# Mutating a minibinder against a bacterial MGS-like domain

The starting design was a 76-residue minibinder that laid two helices against a mostly helical patch of its target, a bacterial MGS-like domain-containing protein. Nothing here was measured; every structure and outcome is a computed prediction.

Target sequence: MSQITIRRVLISLADKSGLEQLLQGLAAFAIEVYSTGGTYVAIQKWLEQHPSQLTLIRLEDYLNYPEMPGGLVKTLHPRVHGGLLAEAGNQAQLEHMQEQGMVEFDLLAVNLYPFEETVAKGGGLEACRQQIDIGGVAMLRAGAKNFGRVAVLSRPQDYATTLQELAHEGTLGATTRLNLARIAFQQVLAYDQAISQYFDALEEVPC

Starting binder sequence: QPFENLSPANQERVRELRAEQKGLRARYADLFGRVVAAQDSKDGDGEQRAAAFWAQMRVVSDQLAVVNGKIDRTRA

Backbone model:
């Protein structure tokens, strides 16, 4: 039963609830934190007030890739998914990653904005369509698939328990990672179900 | 270097440092639980107690950084 240490973390949160607890739990370790957008700004502000061993890296700098207009494919980048999907102990994969400048992410913290709340805002079909989260869903699935090496935090209510284990053990165990993977897939399922139900409830296609 | 390749003196030093590290991790984890409990508290001083526990966590974090650095140097 493999224990993992946490050296690199990718954090991208629609719901920033519990971000301080997440950072407090990681702060004792020499961890590189990759983040973007509003999550990056929130982490940066927290680190300015709280010296720690954490290093903040802007995801865009790591990707070093011209973003498609509209920001449509940012986290769908091979350097993100390769870092989540690379298998423990696979030498050919590790060599490929080194050649391509990819790093392994050991922990992923990503959550999804509830689609029901997007619908409730009343902006209509086009507004709801534009808010469908592709990158976050893809990252959750990638990290959860690779639970043999990656811990996935998809909900703020899981931060305290997981970080208590990390703080006490210095590692995260396979039972914890598998349970977190199960939860992540449940979050994706609920998200897609809400989108499907919204489409099913449409009485006619708006023009 | 792997632990088994270290001199007997350095093996003993690493054992001592790992014991210290374990104690500091246990203290850090206990304090983190107290921060969470205080943040979840409904009483009027919950935020103040959480800040006090967090300050203690910062001290333990600094101590862990020192111990971890000593382990790395001993194993170099």
């Amino acid at each position: 039963m493999s224990q993992i240490t946490i050296r690199r973390v990718l954090i991208s949160l629609a719901d920033k609830s519990g971000l301080e607890q997440l950072l407090q739990g990681l702060a004792a370790f020499a961890i590189e934190v990759y983040s973007t957008g509003g999550t990056y700004v929130a982490i940066q502000k927290w680190l300015e007030q709280h010296p720690s061993q954490l290093t903040l890296i802007r995801l865009e700098d790591y990707l070093n890739y011209p973003e498609m207009p509209g920001g449509l494919v940012k986290t769908l980048h091979p350097r993100v998914h390769g870092g989540l999907l690379a298998e423990a102990g696979n030498q050919a994969q590790l060599e490929h990653m080194q050649e391509q400048g990819m790093v392994e992410f050991d922990l992923l913290a990503v959550n999804l904005y509830p689609f029901e709340e997007t619908v409730a805002k009343g902006g209509g079909l086009e507004a709801c369509r534009q808010q469908i989260d592709i990158g976050g869903v893809a990252m959750l699935r990638a990290g959860a698939k690779n639970f043999g090496r990656v811990a996935v935090l998809s909900r703020p209510q899981d931060y305290a328990t997981t970080l208590q284990e990390l703080a006490h053990e210095g590692t995260l165990g396979a039972t914890t990672r598998l349970n977190l993977a199960r939860i992540a897939f449940q979050q994706v399922l609920a998200y897609d179900q809400a989108i499907s139900q919204y489409f099913d409830a449409l009485e006619e296609v708006p023009c | 270097q792997p632990f088994e390749n270290l001199s007997p003196a350095n093996q003993e030093r690493v054992r001592e440092l790992r014991a210290e590290q374990k104690g500091l991790r246990a203290r850090y984890a206990d304090l983190f639980g107290r921060v969470v409990a205080a943040q979840d508290s409904k009483d009027g001083d919950g935020e103040q107690r959480a800040a006090a526990f967090w300050a203690q966590m910062r001290v333990v974090s600094d101590q862990l950084a020192v111990v971890n650095g000593k382990i790395d140097r001993t194993r170099a």

On the binder's first helix, F32 sat among target Q21, Q24, G25, A160, L163 and Q164, while binder Y28 hydrogen-bonded to the backbone of target Q24 and A28. On the second helix, W54 rested against target Q24, W46 and H50.

## The edges of the interface

R25->M: a worse binder than the start, by prediction. On the first helix, arginine had leaned on G170 in a target loop, whereas methionine lay against target F29. The nonpolar contact apparently did not make up for arginine's reach or charge, and R25 stayed.

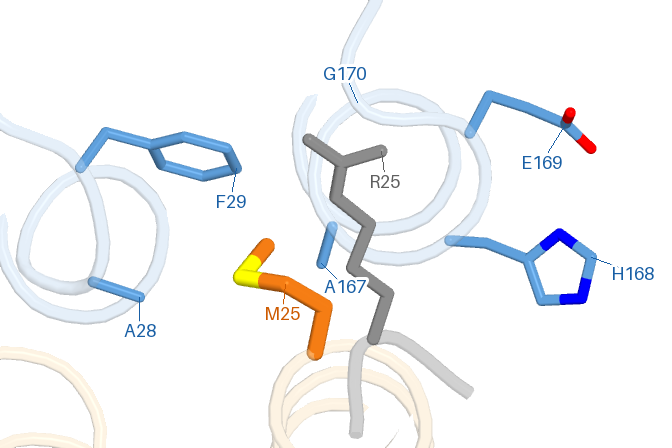
R25->M near target F29, H168, E169 and G170, with the old side chain gray, the new one orange and target residues blue. Throughout, dashed lines are the polar contacts of just the one model drawn; the text goes by what most predictions agree on, which may be fewer bonds.

Predicted affinity following A65->H, with the start still the reference, was roughly maintained. This second-helix alanine had only grazed target Q53, while histidine lay against it and formed a hydrogen bond. Such bonds compete with water, which may explain the lack of benefit. The mutation was not kept.

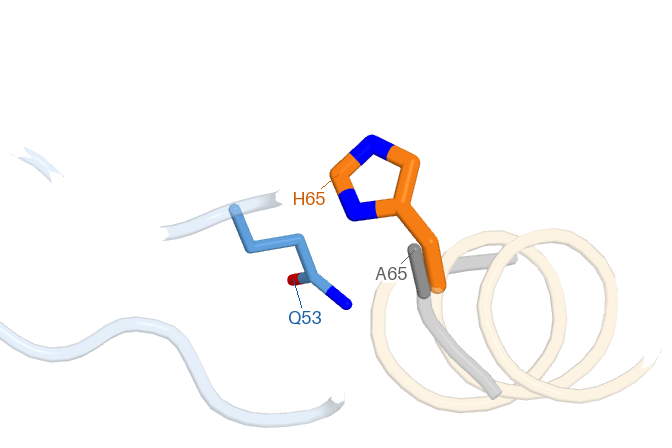
A65->H beside target Q53.

The V36->Y/A65->H variant was assessed next, and its modelled binding was far weaker than that of the start. Binder V36 had rested on target A160, but the variant could not be placed reliably. Since the histidine alone had been tolerated, the likely cause was tyrosine, perhaps too bulky for valine's space. Both mutations were dropped.

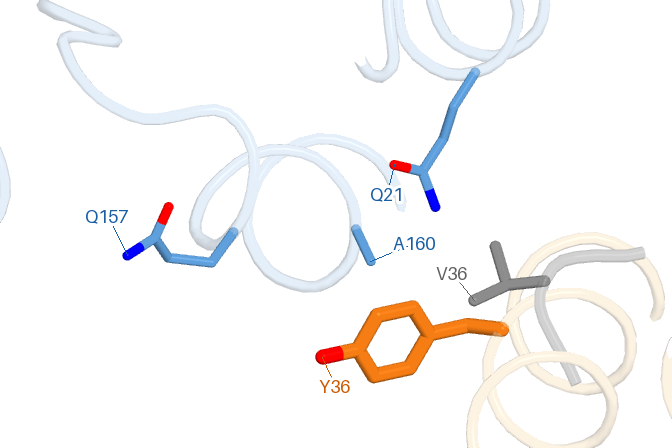
V36->Y with target Q21, Q157 and A160.

## Along the first helix

G33->L: a better binder in the model. Glycine had offered only a backbone hydrogen bond to target Q164, whereas leucine laid a side chain against that residue. Binder A29 also traded its backbone bond to Q164 for a packing contact. Covering this surface seemed to be worth more than those bonds, and L33 was carried forward.

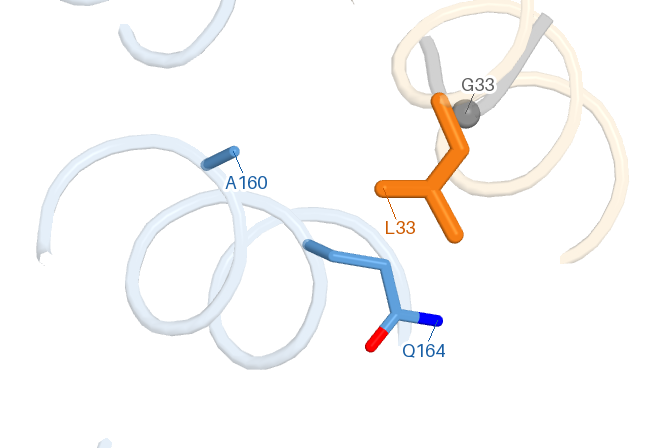
G33->L with target A160 and Q164.

Computed affinity following V35->L, relative to the best design so far, increased. Valine had scarcely reached target Q24, while leucine, one carbon longer, settled against it. The closer fit probably outweighed a lost hydrogen bond between binder Q39 and target E20. L35 was kept alongside L33.

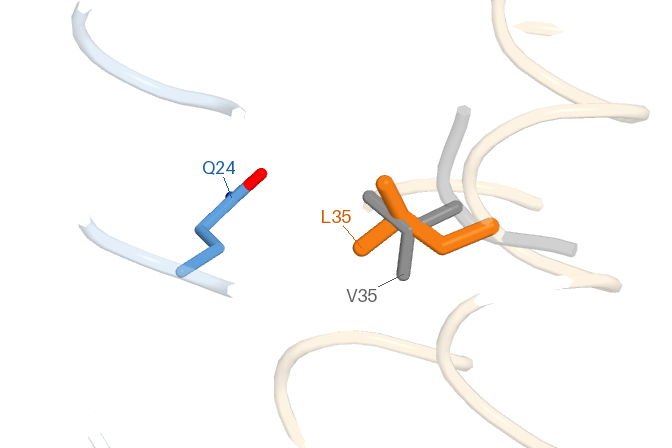
V35->L beside target Q24.

The next step assessed D40->N, and its predicted binding was weaker than that of the best design so far. Neither side chain held a lasting contact with the target in this comparison, so the contacts did not explain the result. D40 was retained.

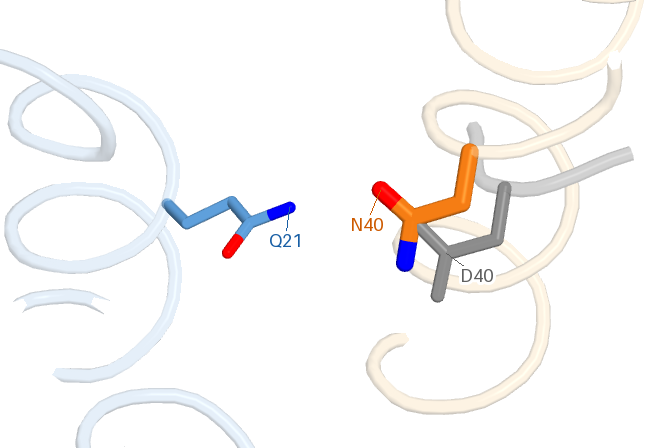
D40->N near target Q21.

## The aromatic residues and their neighbours

W54->Q/A65->T: a far worse binder, as computed. Binder W54 had lain across target Q24, W46 and H50, and A65 by now rested on target Q53. The variant had no dependable bound arrangement. Losing the broad tryptophan ring was a plausible cause, but neither mutation was tried alone. Both were discarded.

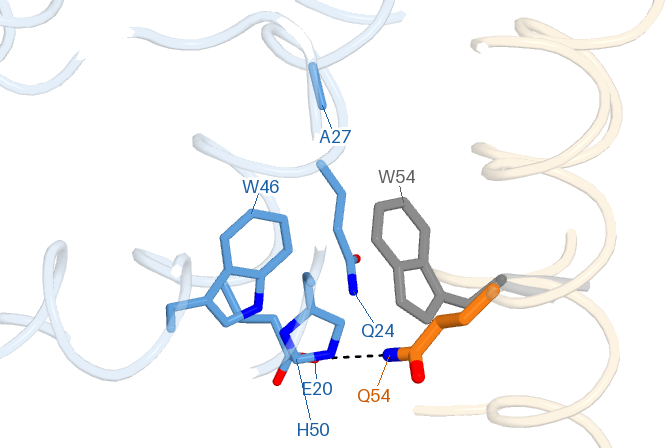
W54->Q among target Q24, A27, W46 and H50.

Expected affinity following F32->K fell sharply against the best design so far. Phenylalanine had bridged the target helices carrying G25 and L163, and with lysine no convincing placement emerged. A flexible, charged side chain presumably could not replace a ring in that sheltered space, so F32 stayed.

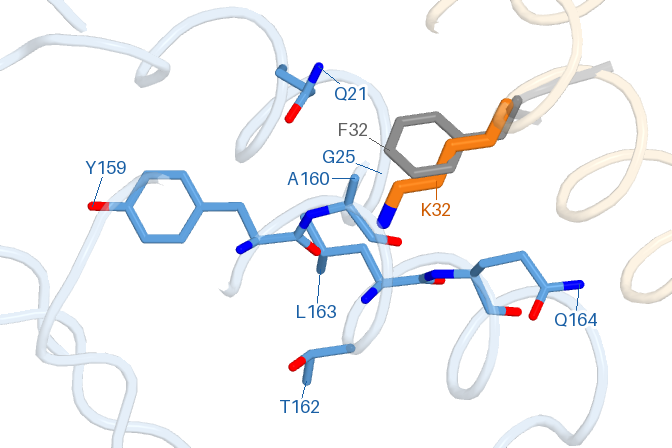
F32->K, overlaid on the earlier design's pose, among target Q21, G25, A160, L163 and Q164.

For the A29->E variant, modelled binding was far weaker than that of the best design so far. Alanine had fitted against target Q164, A167 and H168. Glutamate kept those neighbours and added hydrogen bonds to Q164 and H168, but binder F32 lost contact with target Q24 and Q164. The larger, charged residue seemed to gain its bonds by disturbing the ring's packing, and it was rejected.

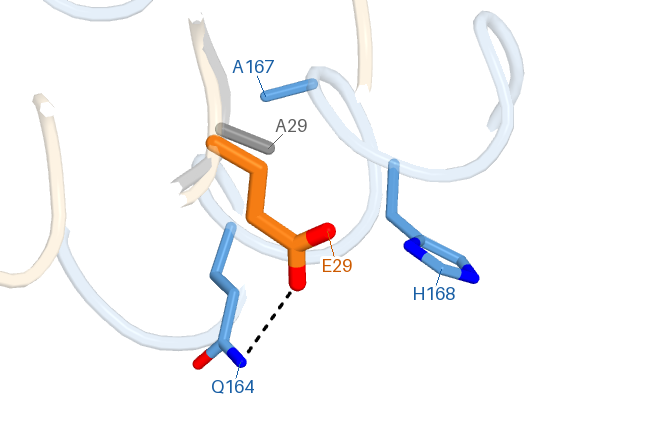
A29->E with target Q164, A167 and H168.

## Beside the target's N-terminus

Q21->E/N68->W: a far better binder, by prediction. Binder Q21 had lacked a regular partner, and E21 only brushed target Q3. On the second helix, N68 had hydrogen-bonded to target Q53, whereas W68 lay against target Q3 and F29, where a large ring could cover nonpolar surface.

Nearby, binder Y28 gained contact with target F29, and binder R25 left target G170 to bond with the backbone of A167 and H168. Binder S61 lost its bond to the backbone of target A27. This step alone could not divide the credit between the mutations, and both were carried forward.

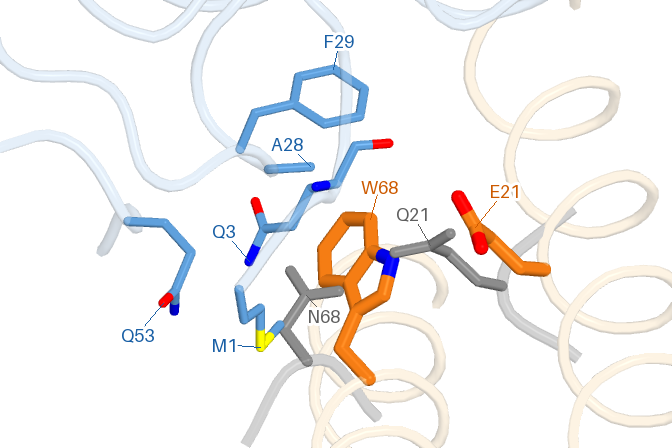
Q21->E/N68->W with target M1, Q3, F29 and Q53.

## The first helix's binding face

Predicted affinity following F32->E dropped steeply from that of the best design so far. The ring's seat among target G25, A160, L163 and their neighbours gave way to an unreliable placement. With both charges now having failed, the position appeared to need nonpolar bulk. F32 was kept.

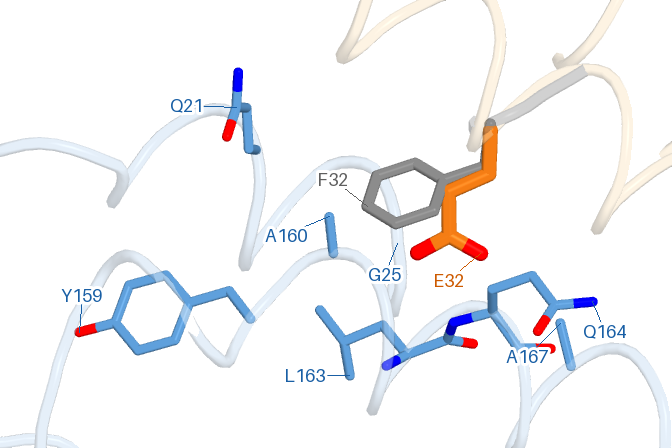
F32->E, overlaid on the earlier design's pose, among target Q21, G25, A160, L163 and Q164.

The A29->Y/D40->T variant came next, and its computed binding was far weaker than that of the best design so far. Binder A29 had nestled against target Q164, A167 and H168, and D40 by this stage hydrogen-bonded to target Q21. The variant sat differently, with Y29 on target Q197 and T40 on target V205. Crowding at position 29 would agree with the earlier glutamate result, although the threonine may have contributed. Neither was kept.

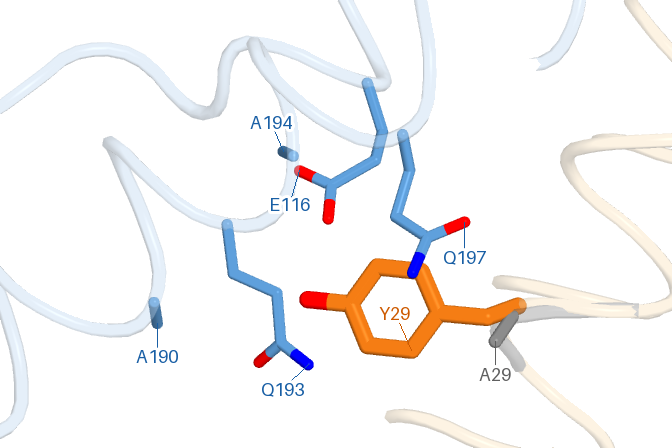
A29->Y near target Q193, A194 and Q197, with the earlier binder overlaid on the variant's pose.

## Along the second helix

W68->N: a worse binder in the model. Restoring asparagine removed this position's contacts with target Q3 and F29, and binder Y28 also lost touch with F29. Some earlier contacts returned, including binder R25 with target G170, but evidently did not compensate. Because binder E21 remained, this reversal indicated that tryptophan itself contributed, and W68 stayed.

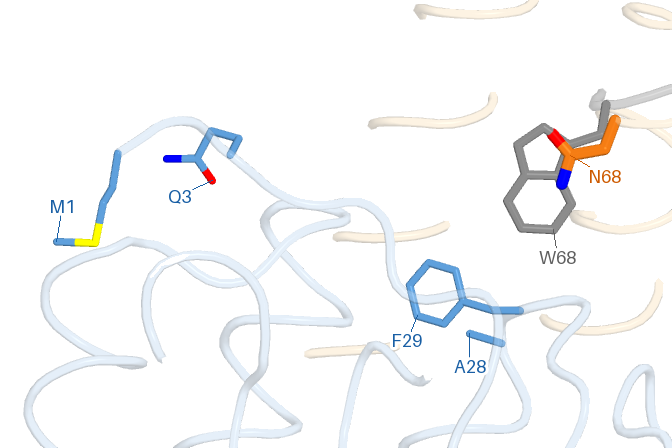
W68->N with target M1, Q3, A28 and F29.

Modelled affinity following R58->Q stayed about level with the best design so far. Arginine had rested on target P51, which glutamine only skimmed. That loop contact seemed to matter little, and with nothing gained, R58 was retained.

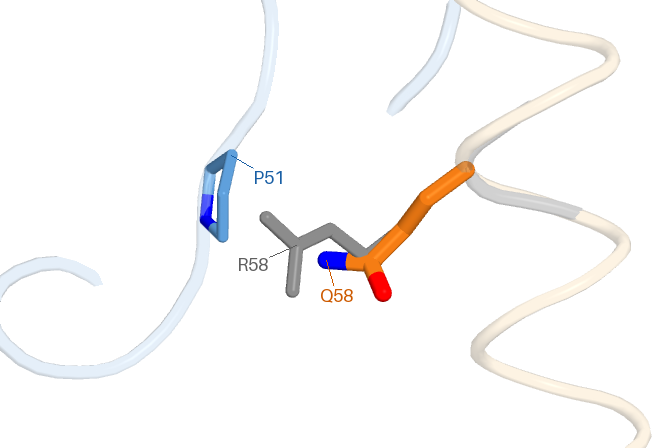
R58->Q beside target P51.

## Against the target's backbone

For the Y28->R variant, predicted binding was far weaker than that of the best design so far. Tyrosine had bonded to the backbone of target Q24 and A28 while lying against A28 and F29. Arginine found no lasting partner, and the binder sat differently. Although arginine can donate hydrogen bonds, it probably could not mimic a hydroxyl held on a rigid ring. Y28 stayed.

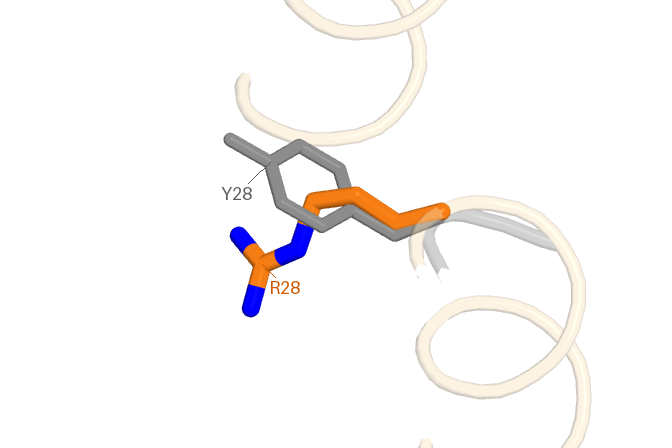
Y28->R, with the earlier binder overlaid on the variant's pose.

## The interface as a whole

The best design overall carried Q21->E/G33->L/V35->L/N68->W. It was predicted to bind far better than the start, with a confidently modelled interface.

Final binder sequence: QPFENLSPANQERVRELRAEEKGLRARYADLFLRLVAAQDSKDGDGEQRAAAFWAQMRVVSDQLAVVWGKIDRTRA

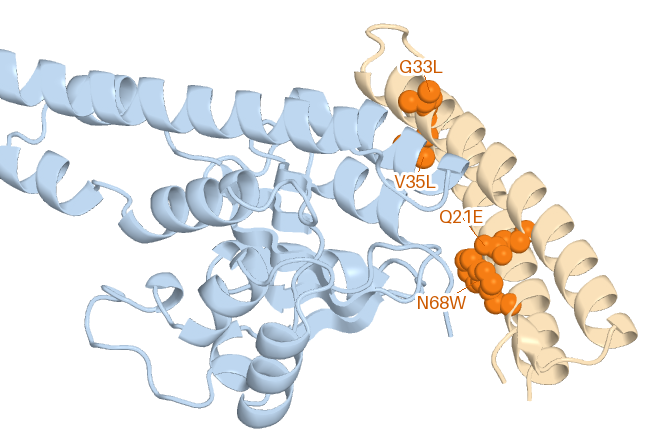
The final complex, with the target pale blue, the binder pale orange and side chains that differ from the start as orange spheres.

The predictions favored an aromatic framework on the binder: F32 between target helices, Y28 bonded to the target backbone, W68 against target Q3 and F29, and probably W54 beside target W46 and H50. Around it, they favored leucines at binder positions 33 and 35, covering target Q164 and Q24, and preferred R25 and D40 to the replacements tried. The value of binder E21 remained unresolved.

They disfavored charge at binder position 32, arginine at 28, and apparently bulky replacements for A29 and V36. Extra hydrogen bonds alone brought no predicted gain. What the models rewarded was added nonpolar packing that left the central rings in place.